# Substitutions in an antibody against a CDGSH iron-binding zinc finger

A site built largely from loops poses an awkward chemical problem: its nonpolar side chains lie scattered among charges and exposed backbone, so a binder has to cover the greasy parts without leaving polar groups unpaired. Here that site belonged to a CDGSH-type iron-binding zinc finger from Actinomycetota, possibly one domain of a larger protein, and the binder was an antibody Fv. All structures and binding changes below came from a computational model, and none was observed experimentally.

Target sequence: MIGPEESVTITAYPDGPLLVRGAAVIENSDGEPIPVSRRTVALCRCGLSTIKPFCDGTHKASGFRTDV

Starting antibody: VH: QVQLVQSGAEVKKPGSSVKVSCKASGGSINDYLISWVRQAPGQGLEWMGWIVPIYSMTNYAQKFQGRVIITADESSNTAYMELNSLKSEDTAVYYCAKRNIYNPDYPSSDYIVALDIWGQGTMVTVSS VL: DIVLTQTPLSLPVSLGDQASISCRSSQSVEFGPGLYLFHWYLQKPGQSPKLLIYKVSNRFSGVPDRFSGSGSGTDFTLKISRVEAEDLGVYFCSQGSRDGTITFGAGTKLELK

The predicted pose of the binder on its target:
């Protein structure tokens, strides 16, 4: 049975990051792959992460909201 | 309980290199940003750089750019700091310290965003 | 470059005194709206630094309520309402900037008169 591991999902987490699951490749602005050793990747939405494009938890530290 | 245990004291000659290890227990380095901070005898704290092992991402203080290399090995749960071209003014205690980063599989409701756990320190003495 | 200036550099006290330590930055260290990555650490003699206060005013786990932090913009203060012997050591302020760099103050040594 072909399962979800062959597809990529992107979940807009409320008040938090975009969660990327599946065989996605995250590239920098030059088109080069950024290595990631985790199945689920969290991408910054709050603009405050010090490790962009990845989430470092500053959305929680800042009280970032998506329902405003 | 998370702990960071560092390698033992080292005595080095000028012009050589040192590589200090920082092994985590009670947690995964893939959940951390690991900073390296040094303290010369009788002096304050000086940030050298950090690594985020899960993303293979590093940031170096300008003063150490080109002399410091920070790496991590997920299989041994260990971070490393290598300082090259040693001088006598590099004599210091070297600390690793960590903060959490976001883990989407085990999200926390509170991110302290500060260096909450520190290693015991590694004395590096550079003398001719 | 951001410079953190701590005053005083040495603070002699008697046990039971109130203590106040100032940290001033060369420019605003506001990381985001109302958010400062501004922290206080205590280094006791012969030990590693330990986190005391994070995000200006939040006490880290196990830190007694006699410690309090305040401030904004460029001016930050750590207060100890009644100094105990276990509070002696060197206090460092720190800030984290948007580019991911970390800066420490020079330290304030809290010591007995």
């Amino acid at each position: 049975m072909i399962g979800p591991e062959e597809s990529v999902t992107i979940t807009a987490y409320p008040d938090g990051p975009l969660l990327v699951r599946g065989a996605a490749v995250i590239e920098n602005s030059d088109g080069e792959p950024i290595p990631v050793s985790r199945r689920t990747v969290a991408l910054c939405r709050c603009g405050l992460s010090t490790i962009k494009p990845f989430c470092d938890g500053t959305h929680k530290a800042s009280g970032f909201r998506t329902d405003v | 309980q998370v702990q960071l245990v560092q390698s033992g004291a080292e005595v080095k000659k000028p012009g050589s290199s040192v590589k200090v290890s920082c092994k985590a227990s009670g947690g995964s380095i893939n959940d951390y940003l690991i900073s390296w901070v040094r303290q010369a005898p009788g002096q304050g704290l000086e940030w050298m750089g950090w690594i985020v092992p899960i993303y293979s991402m590093t940031n170096y203080a300008q003063k150490f750019q080109g002399r410091v290399i920070i790496t991590a090995d997920e299989s041994s749960n260990t971070a490393y700091m290598e300082l090259n071209s040693l001088k006598s003014e590099d004599t210091a205690v070297y600390y690793c310290a960590k903060r959490n980063i976001y883990n989407p599989d085990y999200p926390s409701s509170d991110y302290i965003v500060a260096l909450d756990i520190w290693g015991q320190g590694t004395m590096v003495t550079v003398s001719s | 470059d951001i410079v953190l200036t701590q005053t005083p550099l040495s603070l002699p006290v008697s046990l039971g005194d109130q203590a106040s330590i100032s940290c001033r930055s060369s420019q605003s260290v506001e990381f985001g709206p109302g958010l400062y990555l501004f922290h206080w650490y205590l280094q006791k003699p012969g030990q590693s630094p330990k986190l005391l206060i994070y995000k200006v005013s939040n006490r880290f786990s196990g830190v007694p309520d006699r410690f309090s932090g305040s401030g904004s913009g460029t001016d930050f203060t750590l207060k100890i309402s009644r100094v105990e012997a276990e509070d002696l050591g060197v206090y460092f302020c720190s800030q984290g900037s948007r580019d991911g760099t970390i800066t420490f103050g020079a330290g304030t040594k809290l010591e007995l008169k």

Numbering runs sequentially along each chain and follows no antibody scheme. Antibody residues are marked heavy or light, and all others belong to the target.

In the starting model, heavy CDR-H2 covered target Ile51 and Phe54, while CDR-H3 reached Pro17, Leu19, Ala42 and His59. Heavy Asp31 and heavy Arg99 formed salt bridges with target Arg38 and Asp56, respectively, and light Phe31 lay against target Leu48 and Thr50. Each design was made from, and compared with, the best design so far.

## Heavy p.Tyr102Phe

With heavy p.Tyr102Phe, in CDR-H3, the antibody was expected to bind about as well as before. The tyrosine had rested against target Pro17, Ala42, Cys55, Asp56 and His59. Phenylalanine kept all of these except Asp56, and its backbone formed a hydrogen bond to Arg38. The hydroxyl therefore seemed to add little. The starting antibody remained the reference.

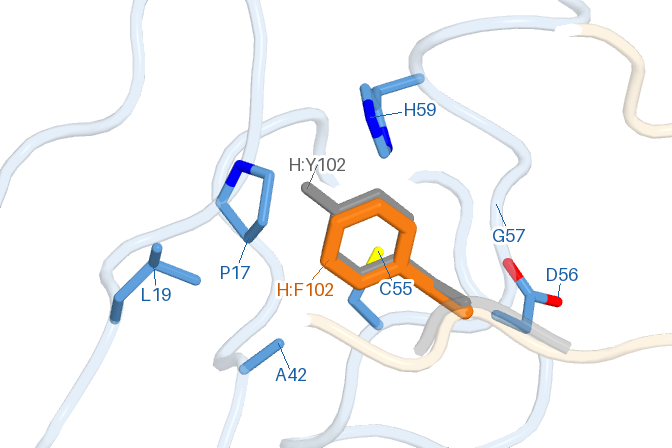
Heavy p.Tyr102Phe is shown among target residues including Pro17, Ala42 and His59, with the old side chain gray, the new one orange and the target's residues blue. Here and below, any dashes link polar atoms that lie close in one sampled model; the text goes by what most predictions agree on, which may be fewer bonds.

## Heavy p.Ile54Val + p.Tyr102Phe

Combining heavy p.Ile54Val + p.Tyr102Phe gave what was expected to be a stronger binder. In CDR-H2, valine preserved the isoleucine's packing on target Ser37 and Arg38 and added a backbone-to-backbone hydrogen bond with Ser37. Nearby, heavy Ser56 came to rest on Pro35. Heavy Phe102 behaved as it had alone, which pointed to the valine as the difference, although it was never tried by itself. A shorter side chain may have let the two backbones approach. Both substitutions were carried forward.

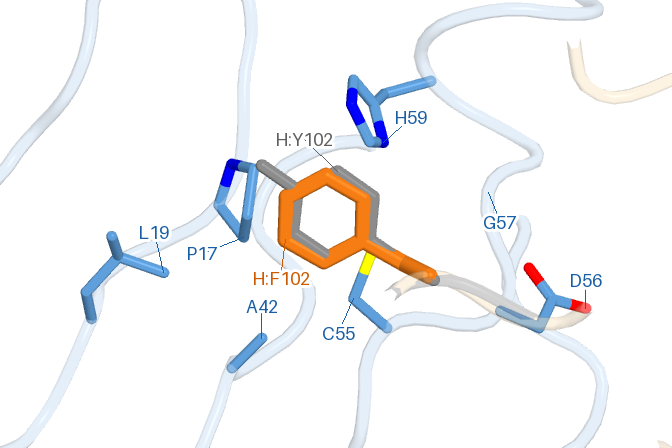
The heavy p.Tyr102Phe half of the pair is drawn with target Pro17, Ala42, Cys55 and His59.

## Heavy p.Val113Ile

Heavy p.Val113Ile left the expected binding essentially unchanged. Valine and isoleucine at this CDR-H3 position both touched Ala61, in the target's short helix, so the extra carbon found no new partner. The substitution was not kept.

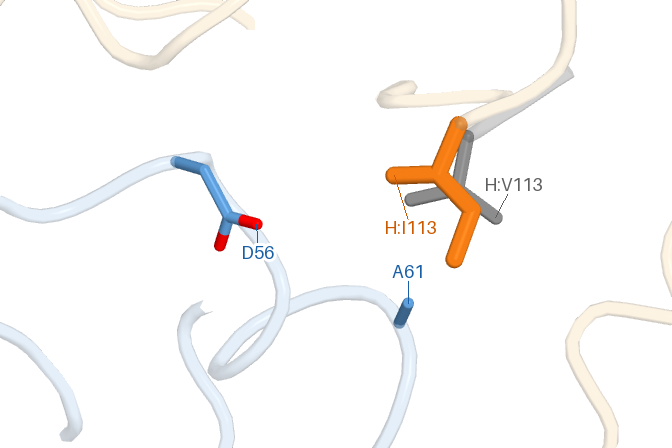
Heavy p.Val113Ile appears beside target Asp56 and Ala61.

## Heavy p.Val52Ser + p.Phe102Ile

The design carrying heavy p.Val52Ser + p.Phe102Ile was expected to be a weaker binder. Heavy Val52, in CDR-H2, had packed on target Ile51, and heavy Phe102 on Pro17, Ala42, Cys55 and His59. The altered antibody could not be placed reliably on the target, so its contacts were unknown. Putting a hydroxyl beside a hydrophobic residue and removing an aromatic ring were both plausible costs, but this design could not separate them. The pair was dropped.

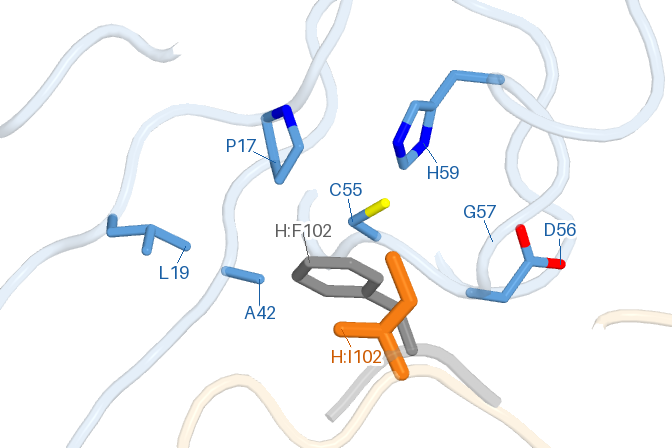
Heavy p.Phe102Ile is shown with target Pro17, Ala42, Cys55 and His59.

## Heavy p.Val113Gly

A stronger binder was expected from heavy p.Val113Gly. Glycine gave up the valine's contact with target Ala61 and made no lasting one of its own, but the rest of CDR-H3 shifted. Heavy Arg99 traded its hydrogen bond to the Asp56 backbone for one to Thr50. Heavy Phe102 gained packing on Asp56 and Lys60, while heavy Tyr111 left Lys60. Since valine and isoleucine had performed alike, removing the branched side chain altogether may have freed the loop to settle differently. This became the best design so far.

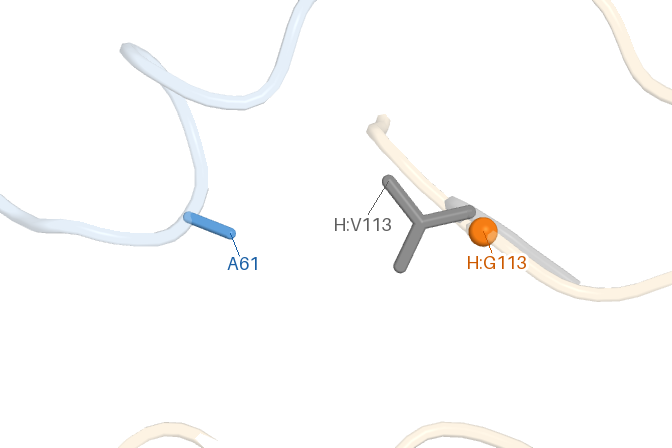
Heavy p.Val113Gly is seen next to target Ala61.

## Heavy p.Pro104Gly

After heavy p.Pro104Gly, the antibody was expected to be a much weaker binder. This CDR-H3 proline had lain against target Leu19, Arg38, Thr40 and Ala42, whereas glycine only grazed Leu19. Heavy Asn103 also lost its packing on Arg38, and heavy Ser56 its hydrogen bond to the Pro35 backbone. Proline supplies nonpolar surface and restrains the backbone, and glycine probably forfeited both benefits. The proline stayed.

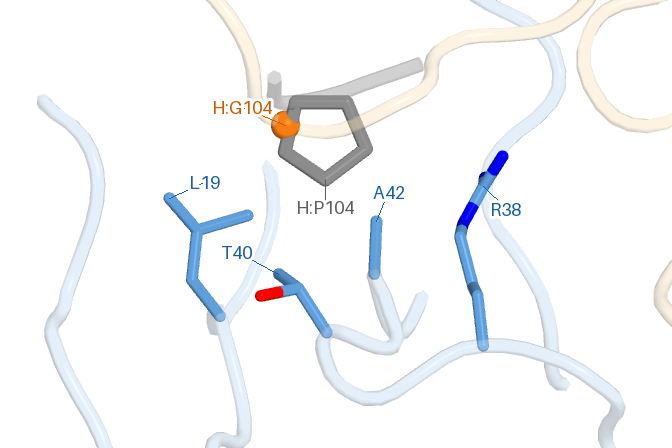
Heavy p.Pro104Gly is drawn against target Leu19, Arg38, Thr40 and Ala42.

## Light p.Gly100Ala

Light p.Gly100Ala, in CDR-L3, produced an antibody expected to be a weaker binder. Alanine packed on target Thr50, which glycine had only brushed. However, light Phe31 came away from Leu48 and Thr58, and light Arg98 from Leu48. The methyl group may have nudged the light-chain loops off the surface, costing more than it contributed. Glycine was retained.

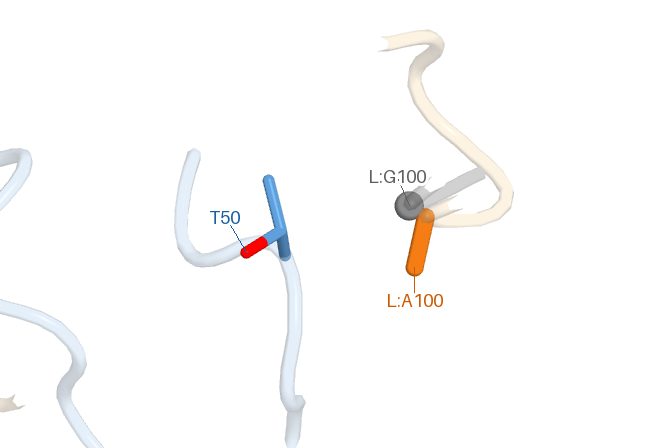
Light p.Gly100Ala is shown near target Thr50.

## Heavy p.Ser56Phe + p.Asn103Gly

Heavy p.Ser56Phe + p.Asn103Gly was expected to make the antibody a weaker binder. In CDR-H2, phenylalanine spread over target Pro35, Val36 and Ser37 but could not supply the serine's hydrogen bond to the Pro35 backbone. In CDR-H3, glycine kept only a trace of the asparagine's contact with Arg38.

The neighbors rearranged too. Target Ser37 gained hydrogen bonds from heavy Asn30 and the heavy Val54 backbone, but lost its bond with heavy Glu74 and its packing with heavy Val54. Heavy Tyr55 reached Val41, and heavy Phe102 lost its backbone bond to Arg38. Either substitution could have been responsible for the decline, and neither was kept.

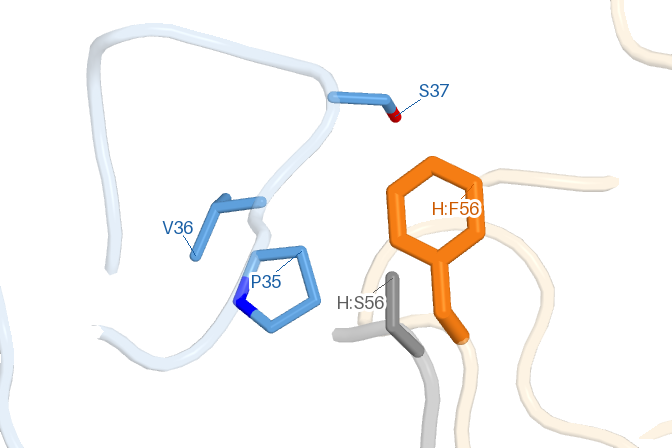
Heavy p.Ser56Phe appears with target Pro35, Val36 and Ser37.

## Heavy p.Phe102Ile

On its own, heavy p.Phe102Ile yielded what was expected to be a far weaker binder. Isoleucine still touched target Ala42, Cys55, Asp56 and His59, and added Gly57. It lost Pro17, Lys60 and the backbone hydrogen bond to Arg38, while heavy Ser56 lost its bond to Pro35. With tyrosine and phenylalanine both tolerated, this position appeared to need the reach and flat face of a ring as well as hydrophobicity. Phenylalanine stayed in place.

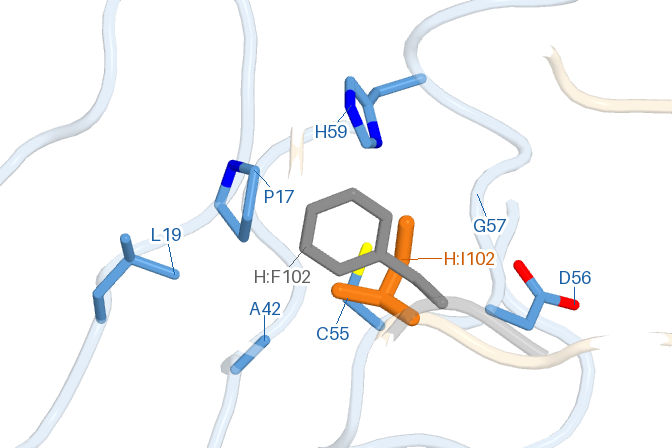
Heavy p.Phe102Ile is drawn among target Pro17, Ala42, Cys55, Asp56 and His59.

## Light p.Leu37Tyr

The antibody with light p.Leu37Tyr was expected to be a stronger binder. This CDR-L1 leucine had made no persistent contact, whereas tyrosine both packed on target Thr58 and hydrogen-bonded to it. Heavy Phe102 also gained a backbone-to-backbone bond with Asp56. The design advanced even though light Phe31 left Leu48 and Thr58 and heavy Tyr111 left Ala61. A longer side chain with a polar tip probably suited threonine, which offers both a methyl and a hydroxyl. The tyrosine was carried forward.

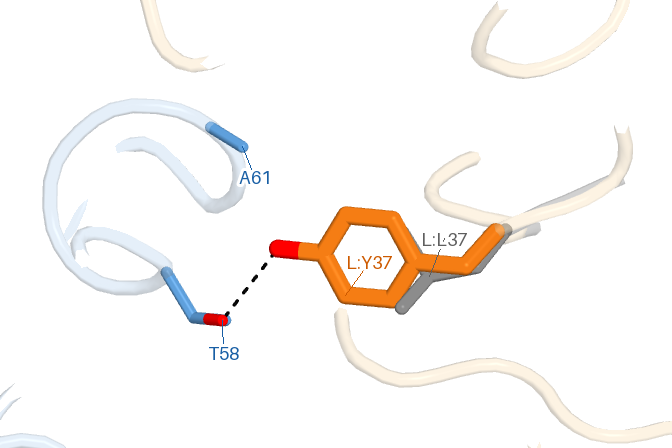
Light p.Leu37Tyr is shown beside target Thr58 and Ala61.

## Heavy p.Tyr111Asn

A weaker binder was expected when heavy p.Tyr111Asn was introduced into CDR-H3. The tyrosine had lain along target Asp56, Gly57 and Thr58, but asparagine touched only Gly57, hydrogen-bonding to its backbone. Heavy Phe102 lost its backbone bond with Asp56. Heavy Arg99 regained its own, and light Phe31 returned to Leu48 and Thr58, yet these gains apparently could not replace the ring's broad coverage. The substitution was discarded.

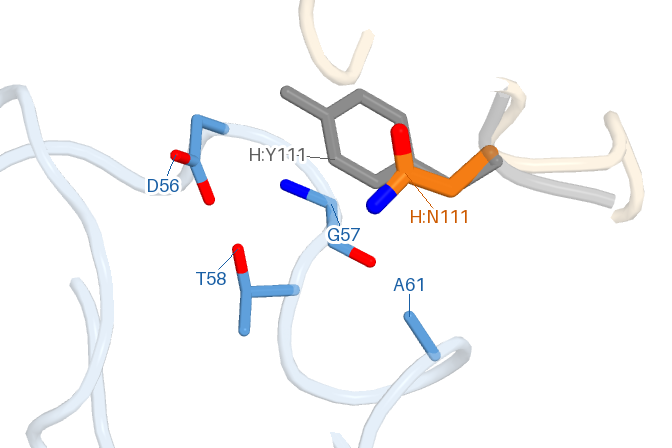
Heavy p.Tyr111Asn is seen with target Asp56, Gly57, Thr58 and Ala61.

## Light p.Val29Leu

Light p.Val29Leu was expected to be neither a stronger nor a weaker binder. Neither side chain at this CDR-L1 position held a contact with the target. Heavy Tyr111 gained a hydrogen bond to the Asp56 backbone and light Phe31 regained Leu48, but these shifts brought no clear advantage. Valine was retained.

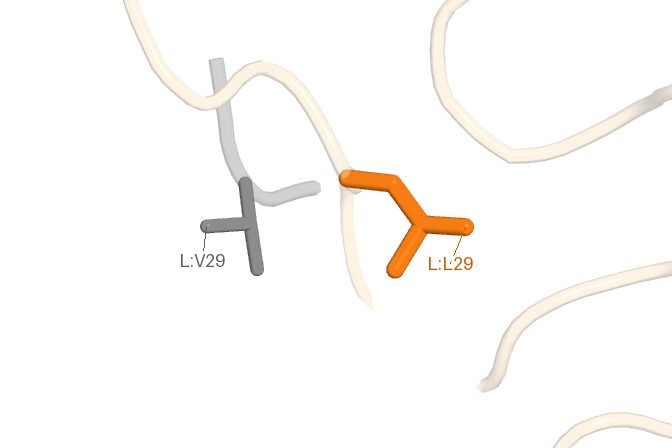
Light p.Val29Leu is shown with no target residue near enough to be drawn.

## Light p.Gly32Ala

Light p.Gly32Ala, also in CDR-L1, led to a design expected to be a stronger binder. Alanine packed on target Leu48, where glycine had made no stable contact. Light Phe31 recovered both Leu48 and Thr58, and heavy Tyr111 hydrogen-bonded to the Asp56 backbone. Some of these shifts had occurred without benefit in the previous design, so the methyl contact and the return to Thr58 were the likelier explanations. Alanine may also have steadied the loop. It joined the best design so far.

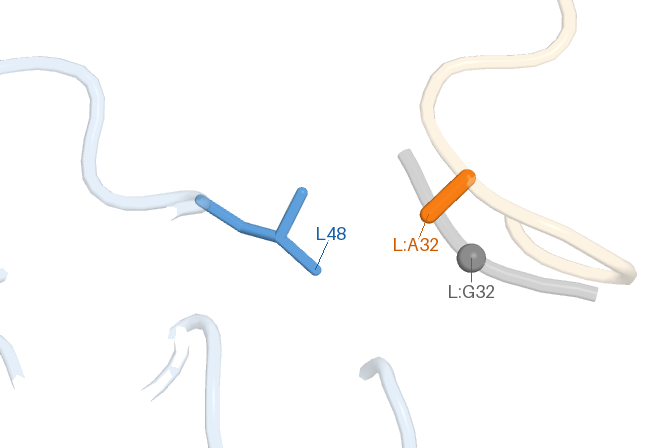
Light p.Gly32Ala is drawn next to target Leu48.

## Heavy p.Phe102Trp + light p.Gly96Leu

Together, heavy p.Phe102Trp + light p.Gly96Leu were expected to give a stronger binder. Tryptophan kept the phenylalanine's packing and its backbone bonds to target Arg38 and Asp56. It also extended to Tyr13, Leu19 and Gly57 and hydrogen-bonded to His59, in keeping with an indole's larger face and NH donor. In CDR-L3, leucine reached Thr50 from a position that had made no regular contact. Heavy Pro107 gained Tyr13, while heavy Ser108 lost a backbone bond to Lys60. Neither substitution was tried alone, so the gain belonged to the pair, and both were kept.

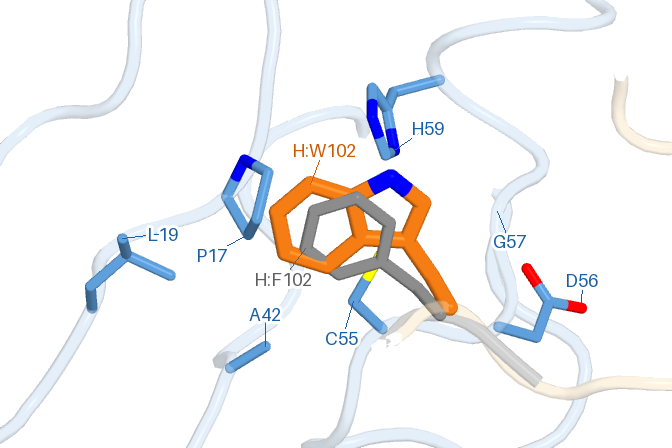
Heavy p.Phe102Trp is shown among target Pro17, Leu19, Ala42, Asp56 and His59.

## Heavy p.Ser56Thr

Expected binding stayed about level with heavy p.Ser56Thr. Like serine, threonine packed on target Pro35 and hydrogen-bonded to its backbone, and its added methyl found no further partner. Serine remained.

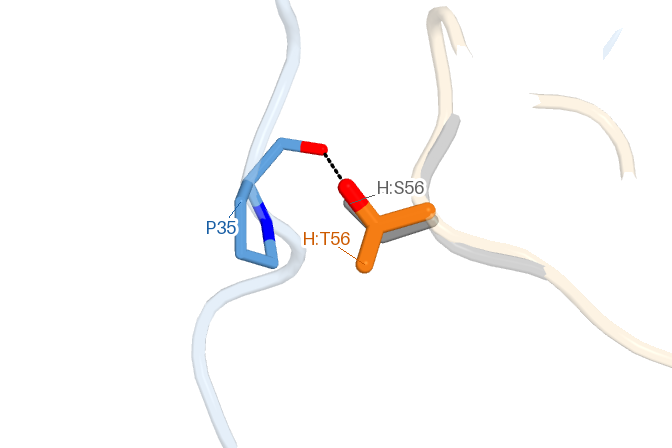
Heavy p.Ser56Thr appears beside target Pro35.

## The resulting antibody

The best design overall carried heavy p.Ile54Val + p.Tyr102Trp + p.Val113Gly and light p.Gly32Ala + p.Leu37Tyr + p.Gly96Leu. It was expected to be a far stronger binder than the starting antibody, and its interface was modelled with confidence.

Its sequence: VH: QVQLVQSGAEVKKPGSSVKVSCKASGGSINDYLISWVRQAPGQGLEWMGWIVPVYSMTNYAQKFQGRVIITADESSNTAYMELNSLKSEDTAVYYCAKRNIWNPDYPSSDYIGALDIWGQGTMVTVSS VL: DIVLTQTPLSLPVSLGDQASISCRSSQSVEFAPGLYYFHWYLQKPGQSPKLLIYKVSNRFSGVPDRFSGSGSGTDFTLKISRVEAEDLGVYFCSQLSRDGTITFGAGTKLELK

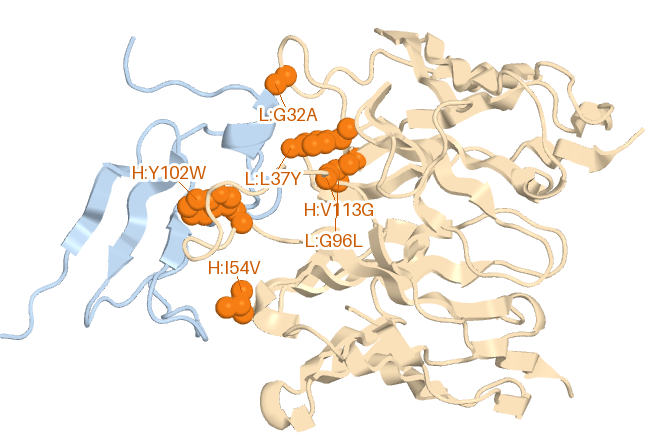
The whole final complex is shown with the target pale blue, the antibody pale orange and the side chains that differ from the start as orange spheres.

## What this target wants

The predictions favored an aromatic ring at heavy 102, against target Pro17, Ala42, Cys55 and His59, with tryptophan there in the best design. They also favored proline at heavy 104, over Leu19 and Thr40, and tyrosine at heavy 111, along Asp56 to Thr58. Heavy Trp50, Val52, Tyr55 and Met57 provided hydrophobic cover for Ile51 or Phe54, and heavy Asp31 paired with Arg38, although none of these was tested alone.

Near target Pro35 to Arg38, the preferred designs had compact residues that paired with the backbone: valine at heavy 54 and serine or threonine at heavy 56. Glycine at heavy 113 appeared to give CDR-H3 useful freedom. On the light chain, the predictions favored tyrosine at 37 for Thr58, alanine at 32 for Leu48 and, alongside heavy Trp102, leucine at 96 for Thr50.

They argued against isoleucine at heavy 102, glycine at heavy 104, asparagine at heavy 111 and alanine at light 100. A new contact was a poor guide by itself and had to be weighed against what the neighboring residues lost.